The target is a Cupin 2 conserved barrel domain-containing protein from the Parcubacteria group.

Target sequence: MKDCVLIRKKEVNNVLALEPMRGKRQLEPFRALFLSKKIPFGIMEDHEVSEAEAEVHKHEADLWIGLEGKAEFIYGGELVEPWIREGTHSNELGGEDIKGGTKVVLKAGDILYIPAGQPHMHTSSKTARMLIIKIPER

Starting minibinder sequence: SEEEEKEEEREERVKELQKELLEAKSEEEVREIVKELVELLKKSSPETYKIALRFFRKHRSIRYRNEALRNYFGII

This is the structural model for those sequences.
């Protein structure tokens, strides 16, 4: 049985005060907790990212909550030129793009639920920070 | 300008590291090269980011086997 973890608003705000990095990343210290499986979520930063790999998680839903800035999401539709991500037991797909998807801007406070199996990708022309919660789905 | 010259130097170093990565013979070499590469990309232009993204789409095995690269490209 895993321990309960409490993260205070001040800890979140301290992380959001970090300088952005070109590209994508999960922000520390939450990334370390996520990788060690102590929490099922992290804070994703997209900073000055104009292109991204499209993806599908076959057995995992994503719950995205905007914290700061704006991210452009495309979800649904179908992956273009899909491939199996190495080391994932064929449970994760990457893709060149998404065709037929829905385009939205996720702003601070917005909530986006992406069920397992749904293609998605996200970018930002400036700085976007989002809580990403991984929810197991069969 | 000085900023343009610095960006050109970063771009050239990025390309050099990508070339070294293709010739790396061990996981330790890969990790060392990736550490420097990610540090350079933190400050690089959007165009340099695109160059890196396209390189690793072509060489996906390197990216997926390296946690720092997975994180930098938002693969979770």
């Amino acid at each position: 049985m895993k321990d309960c973890v409490l993260i205070r608003k001040k800890e979140v705000n301290n992380v959001l005060a970090l300088e952005p990095m070109r590209g994508k990343r999960q922000l520390e210290p939450f990334r370390a907790l996520f990788l060690s499986k102590k929490i099922p979520f992290g804070i994703m930063e997209d900073h000055e990212v104009s292109e991204a790999e499209a993806e599908v998680h076959k057995h995992e839903a994503d719950l995205w909550i905007g914290l700061e800035g704006k991210a452009e999401f495309i979800y649904g539709g179908e992956l273009v030129e899909p491939w199996i991500r190495e080391g994932t037991h064929s449970n994760e797909l990457g893709g060149e793009d998404i065709k037929g998807g829905t385009k939205v801007v996720l702003k601070a406070g917005d909530i986006l639920y992406i069920p397992a199996g749904q293609p998605h990708m996200h970018t930002s022309s400036k700085t976007a920070r989002m809580l990403i919660i991984k929810i197991p789905e069969r | 300008s000085e900023e343009e010259e610095k960006e050109e130097e970063r771009e050239e170093r990025v390309k050099e590291l990508q070339k070294e990565l293709l010739e790396a013979k061990s996981e330790e070499e890969v990790r060392e090269i990736v550490k420097e590469l990610v540090e350079l990309l933190k400050k690089s232009s959007p165009e340099t980011y695109k160059i890196a993204l396209r390189f690793f789409r072509k060489h996906r095995s390197i990216r997926y086997r390296n946690e720092a690269l997975r994180n930098y490209f938002g693969i979770i």

All structures and binding changes described here are computed predictions, not measurements.

## Candidate 1: Y64R

Binder Tyr64, in helix 4, hydrogen-bonds to target Glu53 and Trp83 and rests against target Arg85. The bottom line on Y64R is poorer predicted binding. The variant cannot be placed reliably on the target, so its contacts are unknown. Arginine could in principle pair with Glu53, but probably cannot replace a rigid ring tipped with a hydroxyl. Tyr64 stays.

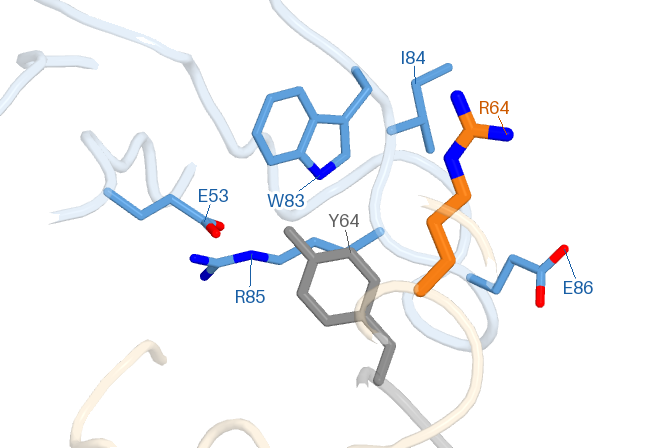
Y64R beside target Glu53, Trp83, Arg85 and Glu86, with the old side chain gray, the new one orange and target residues blue. In every panel, a dashed line is a polar contact in that particular model; the description keeps to bonds found in a majority of the models.

## Candidate 2: L41F

Binder Leu41, in helix 2, only grazes target Arg22. The predicted outcome of L41F is a greatly destabilized complex. No dependable binding arrangement emerges, and so faint an original contact does not explain the loss. The larger ring may disrupt the binder's own packing. Leu41 stays.

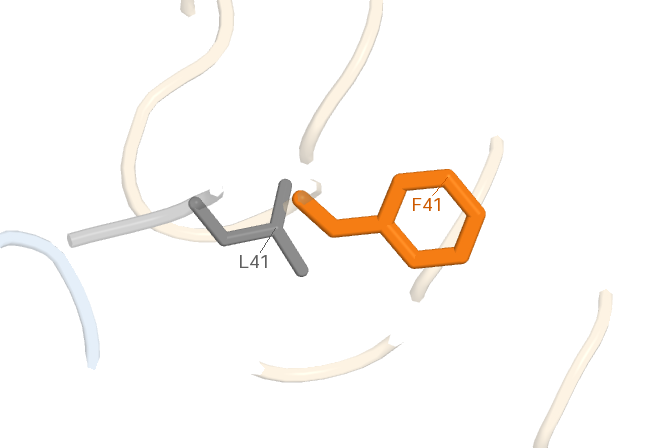
L41F, with no target residue close enough to be drawn.

## Candidate 3: S45Q

Binder Ser45, in the loop after helix 2, lightly contacts target Arg22. What S45Q does to predicted binding is leave it about as it is. Glutamine also just brushes Arg22, suggesting that its extra length finds little use. Elsewhere, binder Pro46 meets target Glu48, while binder Arg65 leaves target Glu86. The edit is not kept.

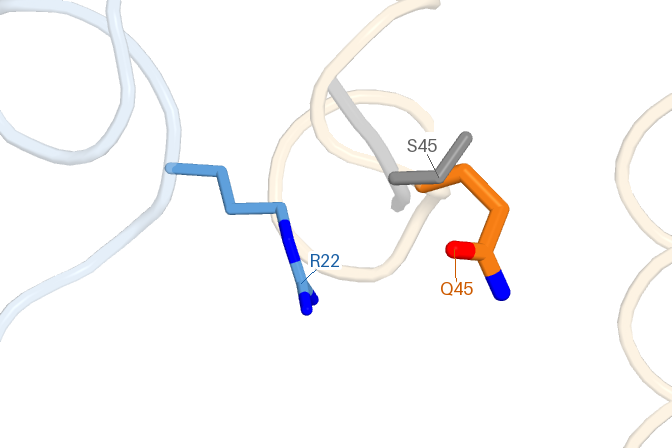
S45Q beside target Arg22.

## Candidate 4: R54V and I75W

Binder Arg54, in helix 3, forms a salt bridge with target Glu51, and binder Ile75, in the terminal loop, lies against target Arg85. Taken together, R54V and I75W are a predicted loss for binding. The modelled placement is too uncertain to reveal new contacts. The missing charge, the bulky indole or both could be responsible, and neither edit is kept.

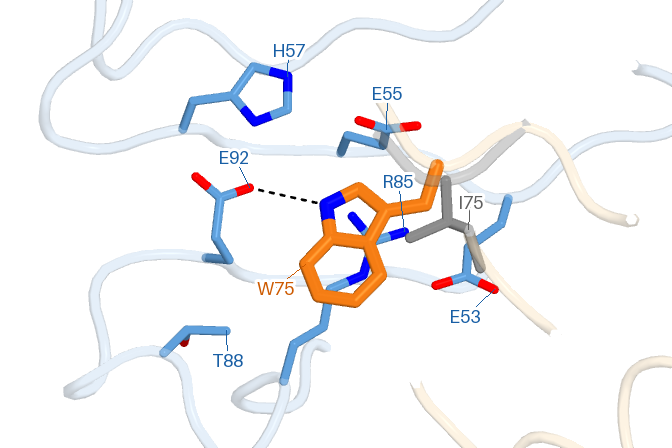
I75W among target Glu53, Glu55, His57, Arg85, Thr88 and Glu92.

## Candidate 5: K42Q

Binder Lys42, in helix 2, rests against target Met21. Owing to K42Q, the modelled complex strengthens. Glutamine preserves that contact and adds a backbone-to-backbone hydrogen bond with target Arg22, although binder Ile76 loses its backbone hydrogen bond to target Lys134. Because the new bond joins main-chain atoms, the side chain presumably helps indirectly, perhaps by removing a positive charge near Arg22. This becomes the best design so far.

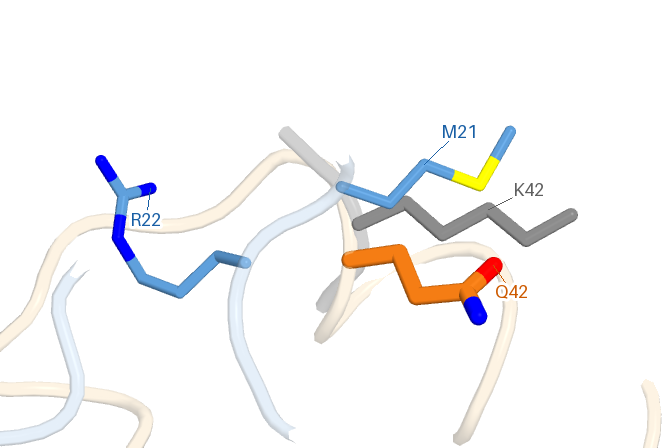
K42Q beside target Met21 and Arg22.

## Candidate 6: P46S and R63M

Binder Pro46, at the start of helix 3, leans on target Arg22, and binder Arg63, in helix 4, forms a salt bridge with target Glu53. The variant with P46S and R63M, modelled with the target, is seemingly a stronger binder than the best design so far.

Ser46 only skims target Arg22 and Glu48, and Met63 hardly reaches Glu53, but binder Arg57 now lies against target Trp83. Giving up the old contacts may let the helices settle more favorably, though neither edit can be credited alone. Both are carried forward.

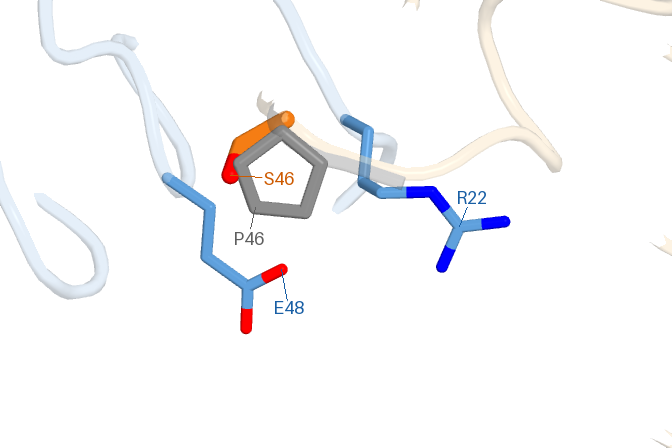
P46S beside target Arg22 and Glu48.

## Candidate 7: Y64H

Binder Tyr64 now nestles against target Trp83, Arg85 and Glu86, still hydrogen-bonding to Glu53 and Trp83. For Y64H, the bottom line is poorer computed binding. Histidine retains only the Arg85 contact. The salt bridge from binder Arg57 to target Glu96 also disappears, as does the hydrogen bond from binder Ser61 to target Glu86. With arginine also unfavorable, the site appears to need tyrosine's combination of ring, reach and hydroxyl. Tyr64 stays.

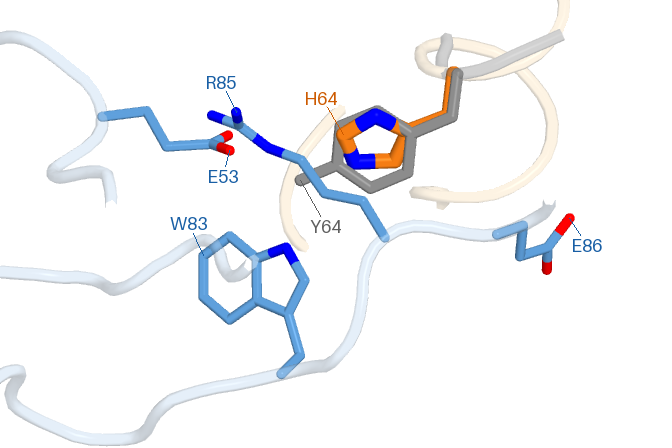
Y64H among target Glu53, Trp83, Arg85 and Glu86.

## Candidate 8: L53I

Binder Leu53, in helix 3, sits against target Glu51 and Ala52. The predicted outcome of L53I is a more stable complex. Isoleucine touches the same residues, but other contacts change. Binder Tyr49 gains a hydrogen bond to the Glu51 backbone, and binder Arg57 and Arg65 gain packing against target Glu96 and Glu86, respectively, while Arg57 loses a salt bridge to Glu51. Branching nearer the backbone may adjust how the helix seats. The edit joins the best design so far.

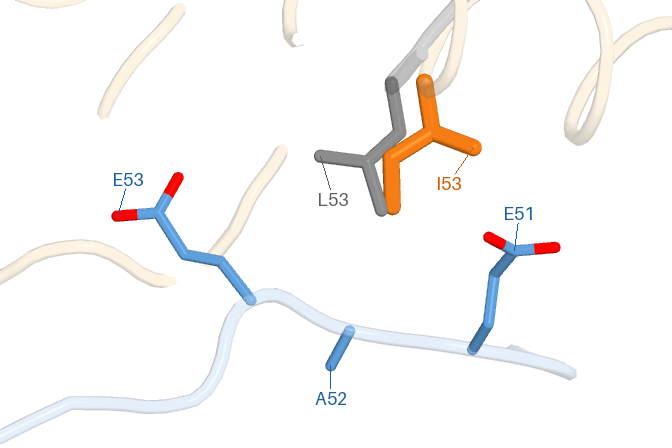
L53I beside target Glu51, Ala52 and Glu53.

## Candidate 9: S61K

Binder Ser61, in helix 4, hydrogen-bonds to target Glu86. What S61K does to computed binding is leave it essentially unchanged. Lysine lies against Glu86 without forming a salt bridge, so the new packing seems merely to offset the lost hydrogen bond. Ser61 stays.

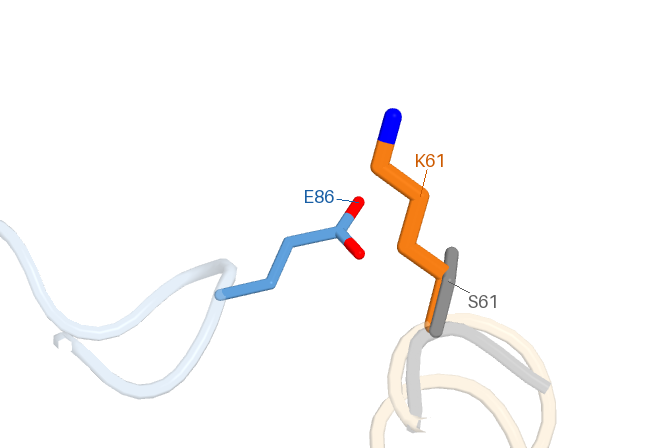
S61K beside target Glu86.

## Candidate 10: E8K and S61K

Binder Glu8, in helix 1, has no lasting target contact, while binder Ser61 bonds to target Glu86. On balance, E8K with S61K is a non-event for predicted binding. Lys8 finds no steady partner, and Lys61 again rests on Glu86. Binder Arg54 gains a salt bridge to target Glu51 as binder Arg65 loses its packing against Glu86, possibly an even trade. Neither edit is kept.

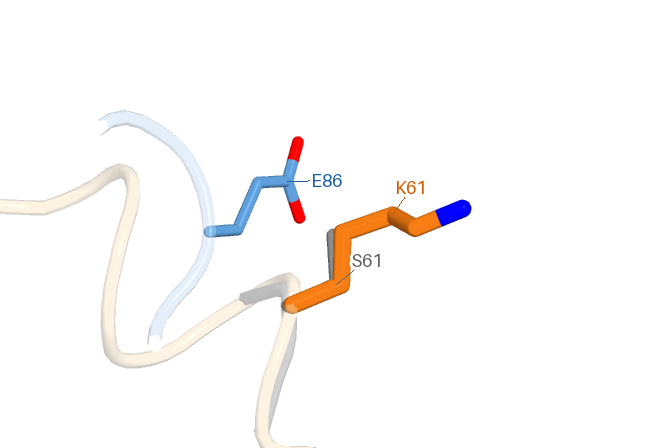
S61K, made together with E8K, beside target Glu86.

## Candidate 11: F73D

Binder Phe73, in helix 5, makes only glancing contact with target Lys24. Owing to F73D, the predicted complex weakens sharply. Aspartate grazes target Lys24 and Arg25, and the binder shifts position. Binder Leu41 and Gln42 make new contacts with target Arg22, but the backbone-to-backbone bond of Gln42 is lost, and binder Tyr49 loses its hold on target Val49 and Glu51. The phenyl ring probably supports the binder's shape through hydrophobic packing that a charged group cannot supply. Phe73 stays.

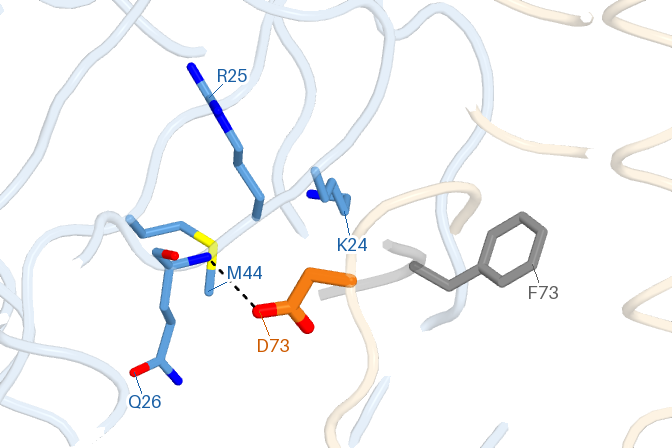
F73D near target Lys24, Arg25, Gln26 and Met44.

## Candidate 12: N71Q and I76V

Binder Asn71, in helix 5, contacts target Arg25 and Arg31 and hydrogen-bonds to the backbone of target Gln26. The binder's terminal Ile76 fits against target Gln26, Met44, Ile132 and Lys134. Modelled in the complex, the variant with N71Q and I76V appears to be a far weaker binder.

Gln71 engages only Arg31, through packing and a hydrogen bond, and Val76 reaches only Gln26. Both sites thus seem sensitive to a single carbon's difference in length, although their shares of the loss cannot be separated. Both edits are dropped.

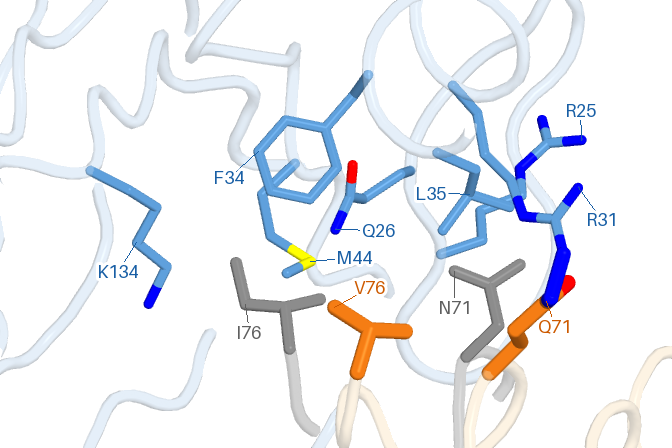
N71Q and I76V among target Arg25, Gln26, Arg31, Met44 and Lys134.

## Candidate 13: E8K

Binder Glu8, which lacks a steady target partner, is now edited alone. The bottom line on E8K is that predicted binding is about the same. Lys8 likewise stays out of the interface, which probably explains why the charge reversal is tolerated. Binder Arg54 again pairs with target Glu51, without evident benefit. The edit is not kept.

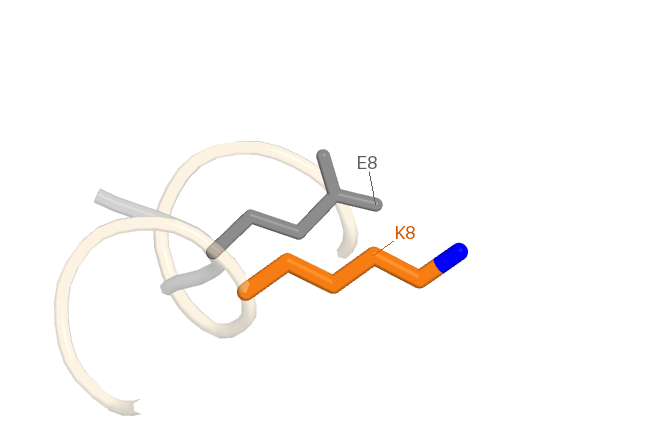
E8K, with no target residue near enough to be shown.

## Candidate 14: Q42K

Binder Gln42 touches target Met21 and shares a backbone hydrogen bond with target Arg22. The computed outcome of Q42K, which restores the starting residue, is a less stable complex. Lysine keeps the Met21 contact but loses the bond. New contacts from binder Tyr72 to Arg22 and from binder Arg54 to target Glu51 apparently do not compensate. The reversal supports the reading of candidate 5, and Gln42 stays.

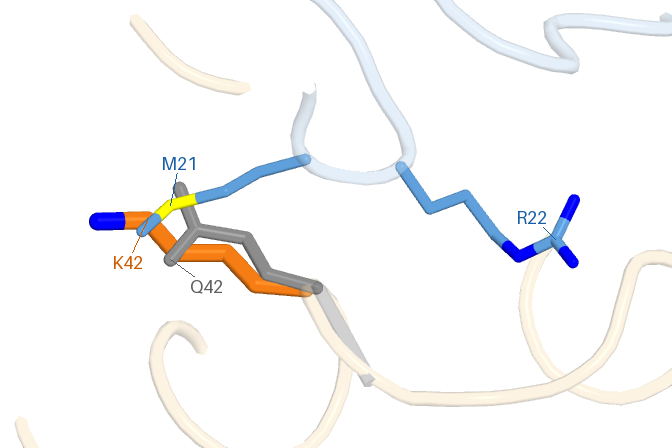
Q42K beside target Met21 and Arg22.

## Candidate 15: E67M and F73E

In helix 5, binder Glu67 forms a salt bridge with target Arg31 and touches target Leu35, while binder Phe73 brushes target Lys24. What E67M and F73E do to predicted binding is weaken it greatly. Met67 has no lasting target contact, and Glu73 only skims target Lys24 and Gln26. The binder shifts, losing the same Gln42 and Tyr49 interactions as with F73D. That resemblance points to the replacement of the ring by an acid, though the lost salt bridge may contribute. Neither edit is kept.

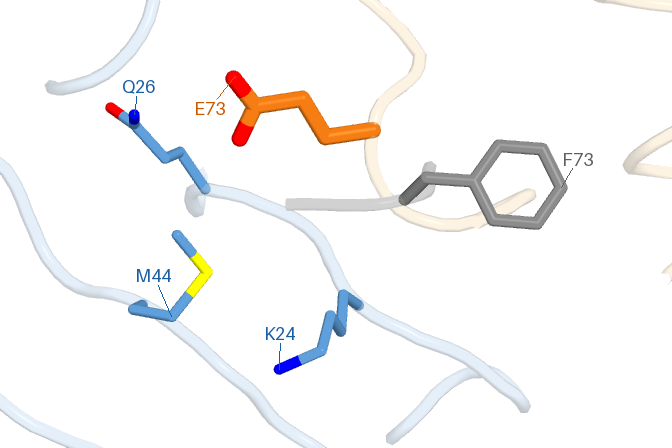
F73E near target Lys24, Gln26 and Met44.

## Candidate 16: E23K

Binder Glu23, in helix 1, makes no persistent contact with the target. All told, E23K is a non-event for modelled binding. Lys23 makes none either, suggesting that this position matters little to the interface. The salt bridge between binder Arg54 and target Glu51 reappears, and the edit is not kept.

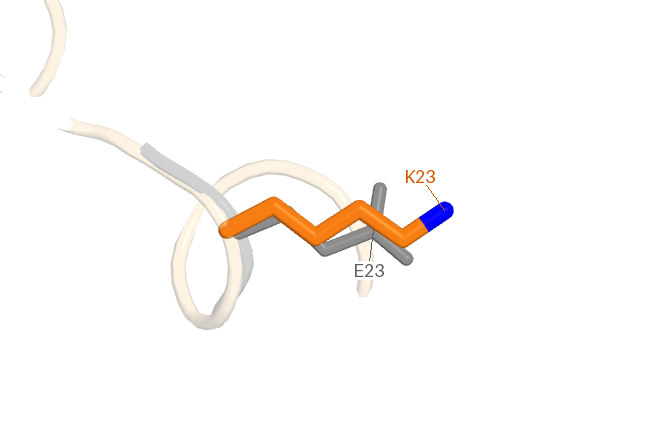
E23K, with no target residue close enough to appear.

## The final design

The best design overall is candidate 8, which carries K42Q, P46S, L53I and R63M. It is predicted to bind far better than the starting design, and its interface is modelled with confidence.

Final sequence: SEEEEKEEEREERVKELQKELLEAKSEEEVREIVKELVELLQKSSSETYKIAIRFFRKHRSIMYRNEALRNYFGII

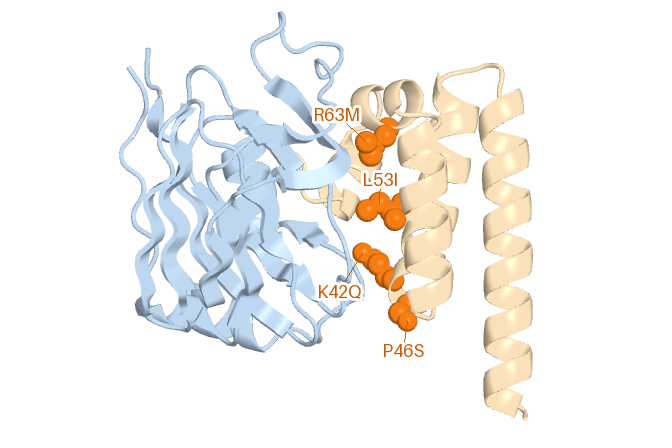
The whole final complex, with the target pale blue, the binder pale orange and the side chains that differ from the start as orange spheres.

## What this target wants from a binder

Along the target's stretch from Met21 to Gln26, the predictions favor hydrogen bonds involving the backbone, made by binder Gln42, Ser44, Asn71 and Tyr72. Neutral glutamine is preferred to lysine at position 42. Against target Val49 to Ala52, the favored design places Tyr49 and the branched Ile53.

Binder Tyr64 supplies a ring and hydroxyl to the patch around target Glu53 and Trp83. Nearby, binder Arg60 rests on Trp83 and binder Ile75 on target Arg85. Charges are matched by binder Arg57, Arg65 and Glu67, which pair with target Glu96, Glu86 and Arg31, respectively, while binder Ile76 provides hydrophobic contact with target Met44 and Ile132. Binder Ser46 and Met63 are supported only as a pair.

The predictions argue against arginine or histidine at binder position 64, phenylalanine at 41 and an acid at 73, even though the last two positions scarcely meet the target. They also disfavor R54V with I75W, and N71Q with I76V. The edits tried at binder positions 8, 23, 45 and 61 are tolerated but bring no predicted gain.